User: The target is a tautomerase family protein from Gammaproteobacteria, possibly a single domain of it. The site spans helices and neighbouring loops, with many charged side chains and a few small ones. The binder is a 94-residue minibinder.

Target sequence: MPLTRISLGTAWRPAEFAQLSALFHECLVAEFDVPSADRFQFIERAADEQRIYDPHYLSEGRSARFVLFHIFAGKPRSRAQKQGLYRRLCARLDDEMAVSPQDVMVVIQFNQLEDWSFSAGKMADE

Starting binder: VRPLTEEERREADRRRVLRLYREHLQRFLRRHGPNLTPEQAQFLQRFLQQLQQNPPQPSDEDIDRFILIIQEVLRRAGGGEQARENRRERWNYN

This is the structural model for those sequences.
């Protein structure tokens, strides 16, 4: 079960959030074998002065539509699965939502099921 | 030399986003034009004309409508079809 924090700036309009959520989830389903019902996403839209980043660090230019997908996953994924996710996400965001691939950043933090408690103080691996 | 004022920065950001929308709409019309209703096509062509003005000044209502039309057309034509194609491609590679 991945949990993702999606960091956006004010150039993203609320009308776009449902499409962004569905698009990203479909990428996880296709590339990380995530069950279609397993969606945990927090879309975090922040003021421009709270988002400090280098427009050109390993990018040909980030715009105000720069988006970060910060993914937490309790089950490992292969290098091929990760590359597939990055490629599919960038392609679909560009094609369907007018997001430049230069505006897409992904960071994945893998941990263990014992690092998760979904509710009631219970361990996820018990 | 002088840092942009807050107003100048916001206008520069707005113009950049509108340029991205213009480029996206141009690609969208080429690829999905046959899938548009006459009403959708008429609106999107008028909206493209607005995005091509100098400076472009579309209303927030028209931007939201543009977004919703694109979402509807892509959802109908792309979501299910894209997922099927992607599953076949992954299967073929694996």
């Amino acid at each position: 079960m991945p949990l993702t924090r999606i960091s956006l700036g004010t150039a993203w309009r609320p009308a776009e959030f449902a499409q962004l959520s569905a698009l990203f989830h479909e990428c996880l389903v296709a590339e990380f074998d995530v069950p279609s019902a397993d969606r945990f996403q927090f879309i975090e839209r922040a003021a421009d002065e709270q988002r400090i980043y280098d427009p050109h660090y390993l990018s040909e230019g980030r715009s105000a539509r720069f988006v970060l997908f910060h993914i937490f996953a309790g089950k490992p994924r292969s290098r091929a699965q990760k590359q597939g996710l990055y490629r599919r996400l960038c392609a679909r965001l560009d094609d369907e939502m007018a997001v430049s691939p230069q505006d897409v950043m992904v960071v994945i933090q893998f941990n263990q099921l014992e690092d998760w408690s979904f509710s009631a103080g219970k361990m996820a691996d018990e | 030399v002088r840092p942009l004022t807050e107003e100048e920065r916001r206008e520069a950001d707005r113009r950049r986003v509108l340029r991205l929308y213009r480029e996206h709409l141009q690609r969208f019309l080429r690829r999905h034009g046959p899938n548009l209703t006459p009403e959708q096509a008429q609106f999107l062509q008028r909206f493209l004309q607005q995005l091509q003005q100098n400076p472009p000044q579309p209303s927030d209502e028209d931007i939201d409508r543009f977004i919703l039309i694109i979402q509807e057309v892509l959802r109908r034509a792309g979501g299910g079809e894209q997922a099927r194609e992607n599953r076949r491609e992954r299967w073929n590679y694996n």

How do the two meet?

Expert: The structures and binding effects here all come from a structure prediction model, so they are plausible estimates rather than measurements.

On the binder's first helix, D13, R16 and V17 rest against target A64, S63 and R65, respectively. Binder H24 lies across target E96, M97 and A98, while binder R27 and R31 form salt bridges with target D94 and D95.

On the third helix, binder D60, I63, D64 and I67 surround target R13. Further along, binder Q71 hydrogen-bonds to target A15 and Q19, binder L74 touches target E96, and binder R90 pairs with target D33.

User: What consequence do I to V at position 67 and N to L at position 86 of the binder have for binding?

Expert: Binding is predicted to weaken. Binder I67 sits against target R13, A15 and E16, whereas binder N86 has no lasting contact. The variant cannot be placed reliably on the target. The shorter valine may leave a gap, but this pair alone cannot assign the blame.

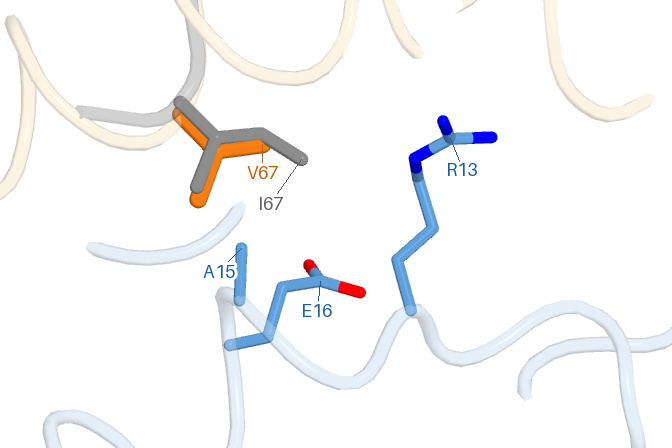
I to V at binder position 67, overlaid on the earlier pose, with the old side chain gray, the new one orange and target R13, A15 and E16 blue. Throughout, dashed lines are the polar contacts of just the one model drawn; some don't hold up in repeat predictions, and the text doesn't count them.

User: Tighter or looser binding after L to F at position 20 and Q to M at position 71?

Expert: Looser, in the prediction, with no dependable bound arrangement. Binder Q71 hydrogen-bonds to target Q19 and the backbone of target A15, and methionine lacks the amide that does this. Binder L20 only grazes target S63 and A98, where a rigid ring might fit poorly. Either replacement could be responsible.

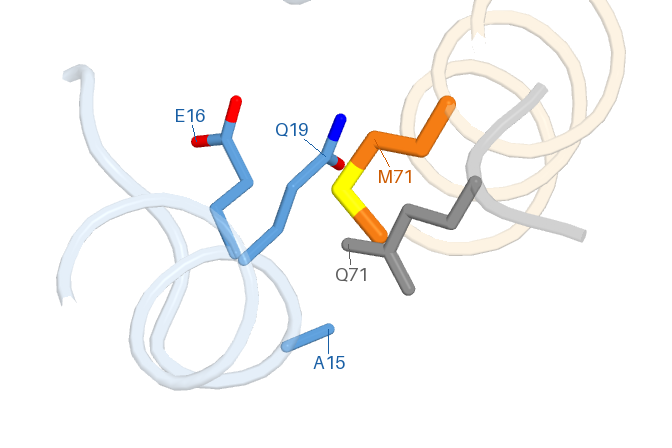
Q to M at binder position 71, beside target A15, E16 and Q19.

User: Predict the direction in which I to V at position 67, on its own, shifts affinity.

Expert: Downward; predicted affinity drops, and the placement is again uncertain. The drop therefore needs no change at binder position 86. Valine is branched like isoleucine but has one carbon fewer, which suggests that the extra reach toward target R13, A15 and E16 matters.

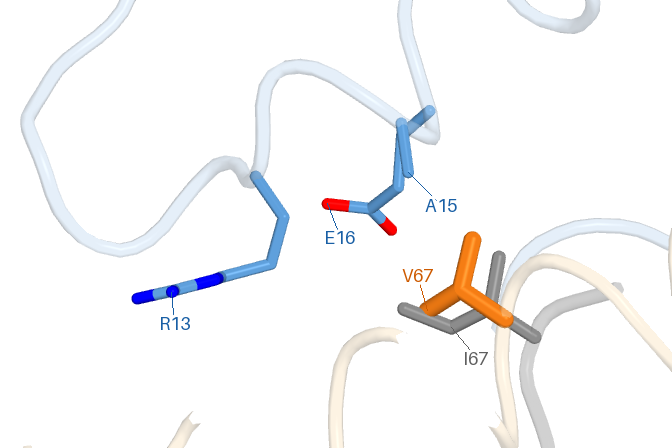
I to V at binder position 67, with target R13, A15 and E16.

User: What do N to R at position 86 and R to Q at position 90 do to binding?

Expert: Very little; modelled binding is about the same, and the starting design remains the current lead. Binder position 86 has no steady partner before or after. Binder Q90 gives up the salt bridge to target D33, so that pairing seems dispensable, as exposed salt bridges often are.

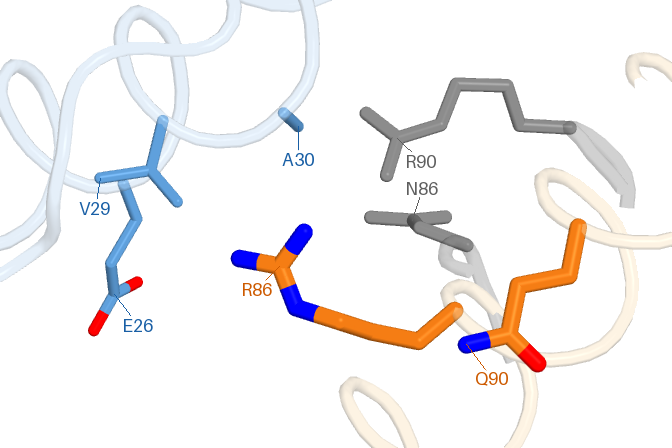
R to Q at binder position 90 and N to R at position 86, with the old binder overlaid on the new pose near target E26, V29 and A30.

User: Is binding tighter or looser after R to I at position 16 and H to Y at position 24?

Expert: Much tighter, by prediction, and this variant becomes the current lead. Binder I16 touches target S63 as the arginine does. Binder Y24 trades histidine's contacts with target E96 and M97 for packing against target D95 and a hydrogen bond to its backbone, while keeping target A98.

The whole binder also shifts. Its Y21 meets target R65 and A98, its R31 loses the salt bridge to target D95, and its I67 leaves target A15. Tyrosine's longer reach to the backbone is a plausible source of the gain, though the two replacements arrive together.

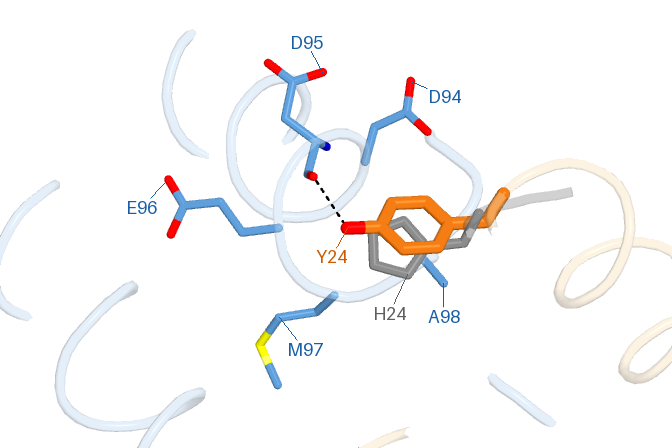
H to Y at binder position 24, with target D94, D95, E96, M97 and A98.

User: Which way does I to K at position 67 shift affinity?

Expert: Sharply downward, according to the model. In the current lead, binder I67 lies against target R13 and E16, and with lysine no convincing complex emerges. Lysine could in principle pair with the glutamate, but it probably loses the branched, nonpolar fit and brings positive charge close to the arginine.

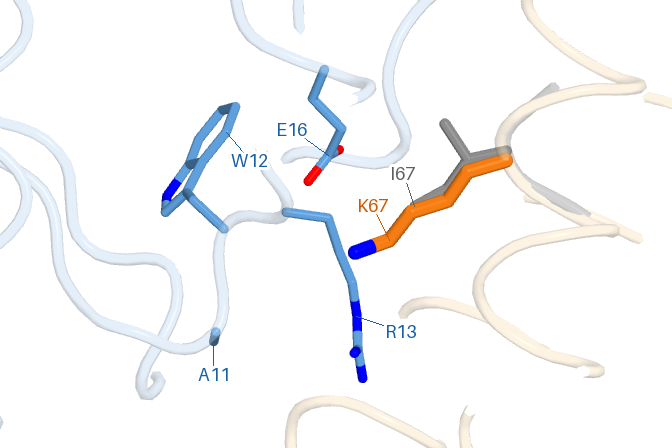
I to K at binder position 67, overlaid on the earlier pose, with target A11, W12, R13 and E16.

User: What consequence do Y to D at position 21 and I to Y at position 63 have?

Expert: Predicted binding becomes far weaker, with no well-defined placement. Binder Y21 covers target R65 and A98, and binder I63 rests on target R13. Aspartate removes a broad ring from the first helix, while tyrosine on the third may crowd target R13. Their effects cannot be separated here.

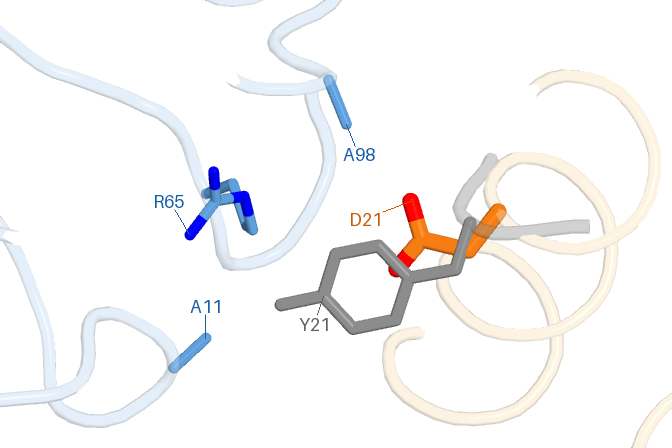
Y to D at binder position 21, overlaid on the earlier pose, with target A11, R65 and A98.

User: Tighter or looser after Y to E at position 24 and R to E at position 31?

Expert: Far looser, as computed, and the binder has no reliable position. The ring and hydroxyl of binder Y24, which engage target D95 and A98, are gone. Binder R31 only brushes target D95, but its charge is now reversed. Both glutamates would face the acidic run of target D94, D95 and E96, so repulsion is a likely contributor.

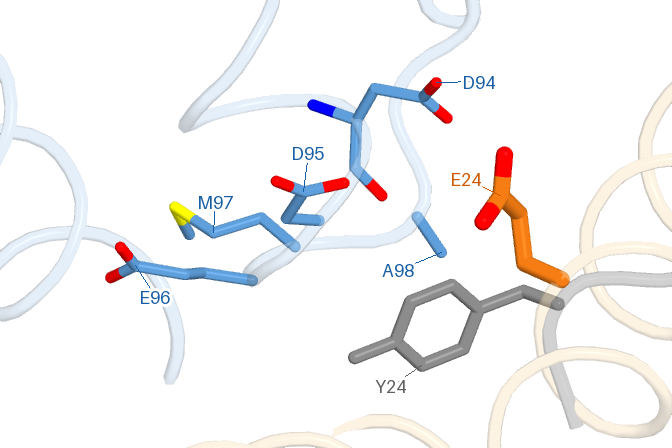
Y to E at binder position 24, overlaid on the earlier pose, with target D94 through A98.

User: Predict how I to Q at position 16 shifts affinity.

Expert: Upward; affinity is expected to rise, and binder Q16 joins Y24 in the current lead. Both the old and new side chains touch target S63. Binder D13 settles against target A64, though it also nears the like charge of target D48. A polar side chain may suit the loop's edge better than isoleucine, but the contacts do not clearly explain the gain.

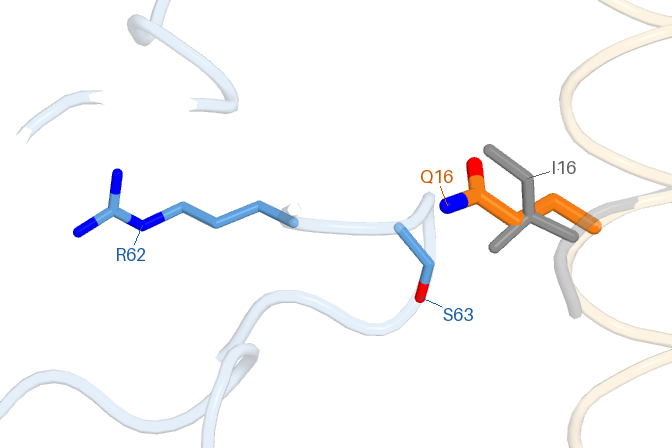
I to Q at binder position 16, beside target R62 and S63.

User: What happens to binding with L to M at position 20 and Y to N at position 93?

Expert: It becomes stronger in the prediction, and both replacements pass into the current lead. Binder L20 only skims target S63, S100 and D103, whereas M20 makes real contact with target S63, perhaps because its unbranched chain reaches further. Meanwhile, binder Y21 eases off target R65. Binder position 93 lies in a loop with no steady target contact either way, although a contribution from it cannot be excluded.

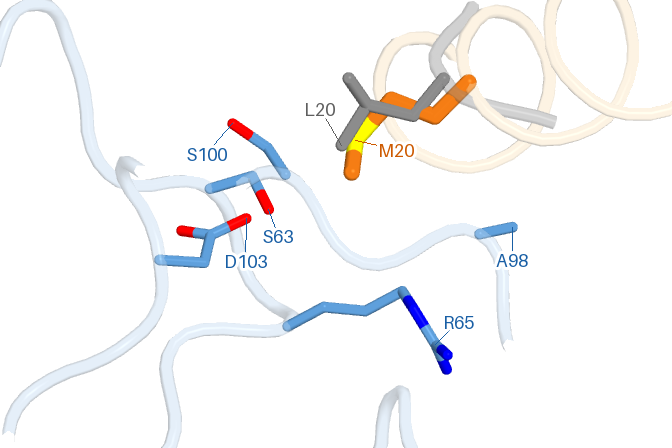
L to M at binder position 20, with target S63, R65, A98, S100 and D103.

User: Tighter or looser after D to W at position 64?

Expert: Much looser, the model predicts. Binder D64 forms a salt bridge with target R13, and the tryptophan variant finds no trustworthy fit. Removing the negative charge and adding a large ring probably disrupts the cluster around that arginine.

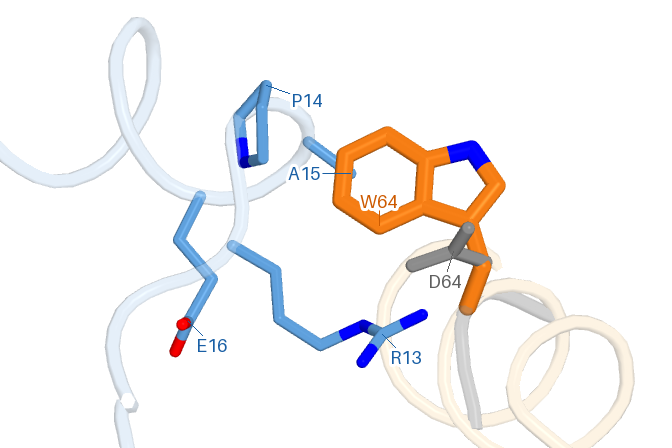
D to W at binder position 64, overlaid on the earlier pose, with target R13, P14, A15 and E16.

User: In which direction do Y to R at position 24 and L to H at position 74 move affinity?

Expert: Steeply downward in the prediction, leaving the bound arrangement unresolved. Arginine might seem suited to an acidic patch, but it may not reproduce how binder Y24 fits against target D95 and A98. Histidine also puts a polar ring where binder L74 leans on target E96. Either loss could account for the result.

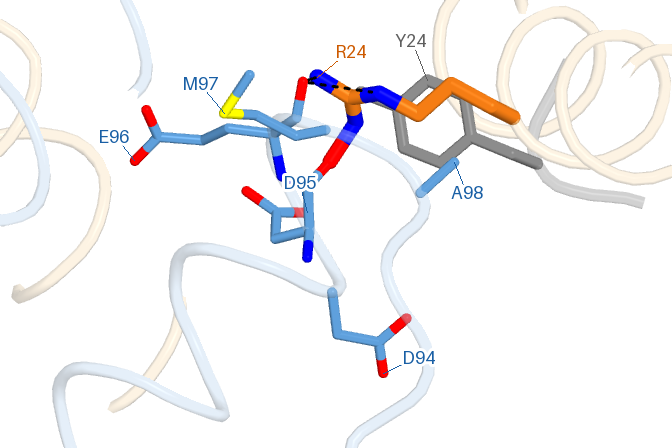
Y to R at binder position 24, with target D94 through A98.

User: What consequence does R to Q at position 90 have by itself?

Expert: Essentially none for predicted binding, so the current lead keeps R90. In this design neither side chain holds a contact with the target, which fits the idea that this end of the third helix contributes little.

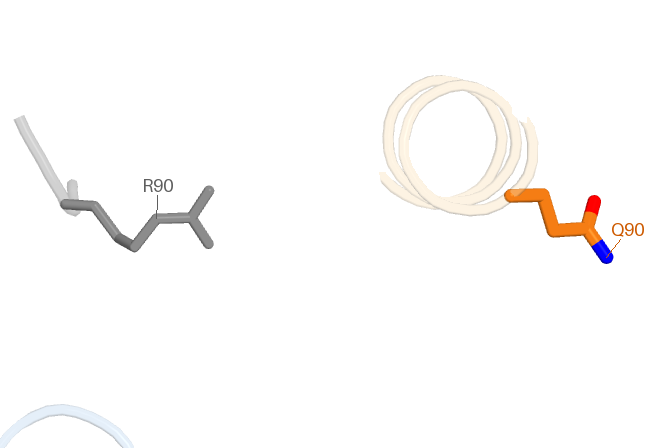
R to Q at binder position 90, with the old binder overlaid on the new pose and no target residue near enough to draw.

User: Tighter or looser after Q to E at position 16 and E to M at position 89?

Expert: Neither, really; computed binding is similar, and neither replacement is kept. Binder E16 touches target S63 just as the similarly shaped glutamine does, and binder position 89 has no steady partner in either form.

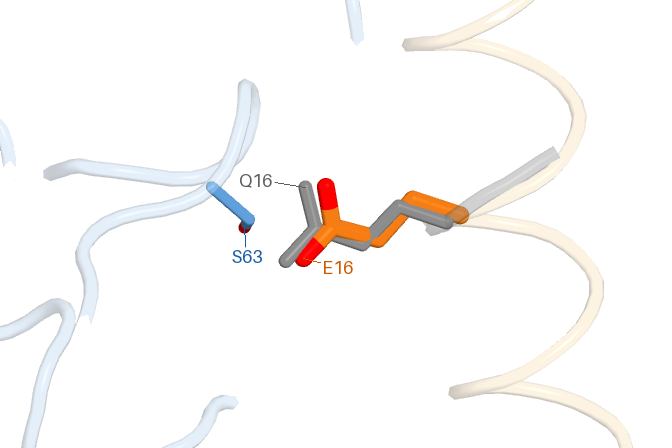
Q to E at binder position 16, beside target S63.

User: Predict the direction in which Y to D at position 21 and Q to K at position 71 shift affinity.

Expert: Downward; modelled affinity falls a long way, with no credible bound arrangement. In the current lead, binder Y21 only grazes target A11, R13, E16, R65 and A98, while binder Q71 still hydrogen-bonds to target A15 and Q19. Lysine cannot both donate and accept hydrogen bonds as an amide does, but the aspartate may also be at fault.

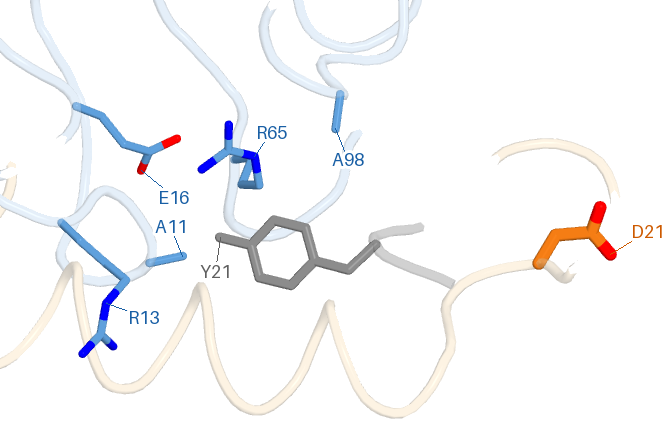
Y to D at binder position 21, overlaid on the earlier pose, with target A11, R13, E16, R65 and A98.

User: What consequence does Q to R at position 16 have for binding?

Expert: None to speak of; predicted binding is about unchanged, and the current lead keeps Q16. Binder R16 retains the contact with target S63 and adds hydrogen bonds to the backbone of target G61 and R62, without evident benefit. Since the original arginine matches glutamine here, and glutamine outperforms isoleucine earlier, the large predicted gain from changing positions 16 and 24 together probably comes from binder Y24.

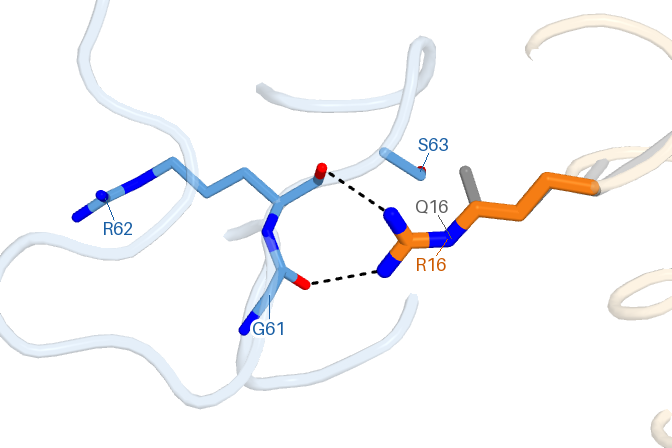
Q to R at binder position 16, with target G61, R62 and S63.

User: Which design is best overall, and what does this target want?

Expert: The best carries Q16, M20, Y24 and N93, and is predicted to bind far better than the start, in a confidently modelled complex.

Final binder: VRPLTEEERREADRRQVLRMYREYLQRFLRRHGPNLTPEQAQFLQRFLQQLQQNPPQPSDEDIDRFILIIQEVLRRAGGGEQARENRRERWNNN

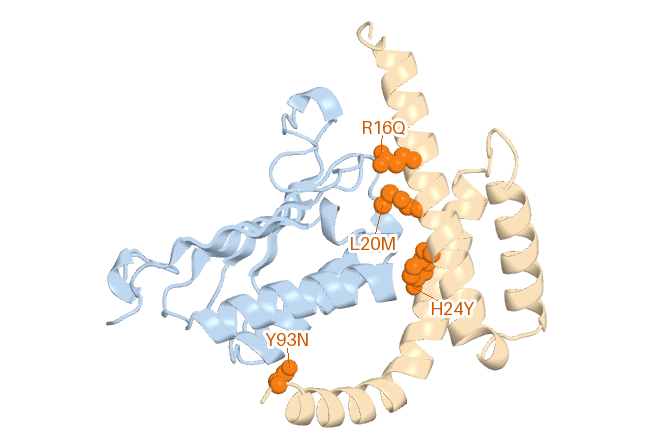
The whole final complex, with the target pale blue, the binder pale orange and side chains that differ from the start as orange spheres.

The predictions favor a grip by two helices. On the third, acidic binder D60 and D64 and nonpolar I63 and I67 enclose target R13, the amide of binder Q71 bonds to target A15 and Q19, and binder L74 meets target E96. On the first, they favor tyrosine at 24 reaching the backbone of target D95, arginine at 27 pairing with target D94, and a polar residue at 16 and probably methionine at 20 beside target S63.

They disfavor a shorter or positively charged residue at binder position 67 and a bulky neutral one at 64. Paired replacements also caution against aspartate at 21, either charge at 24 and losing the amide at 71.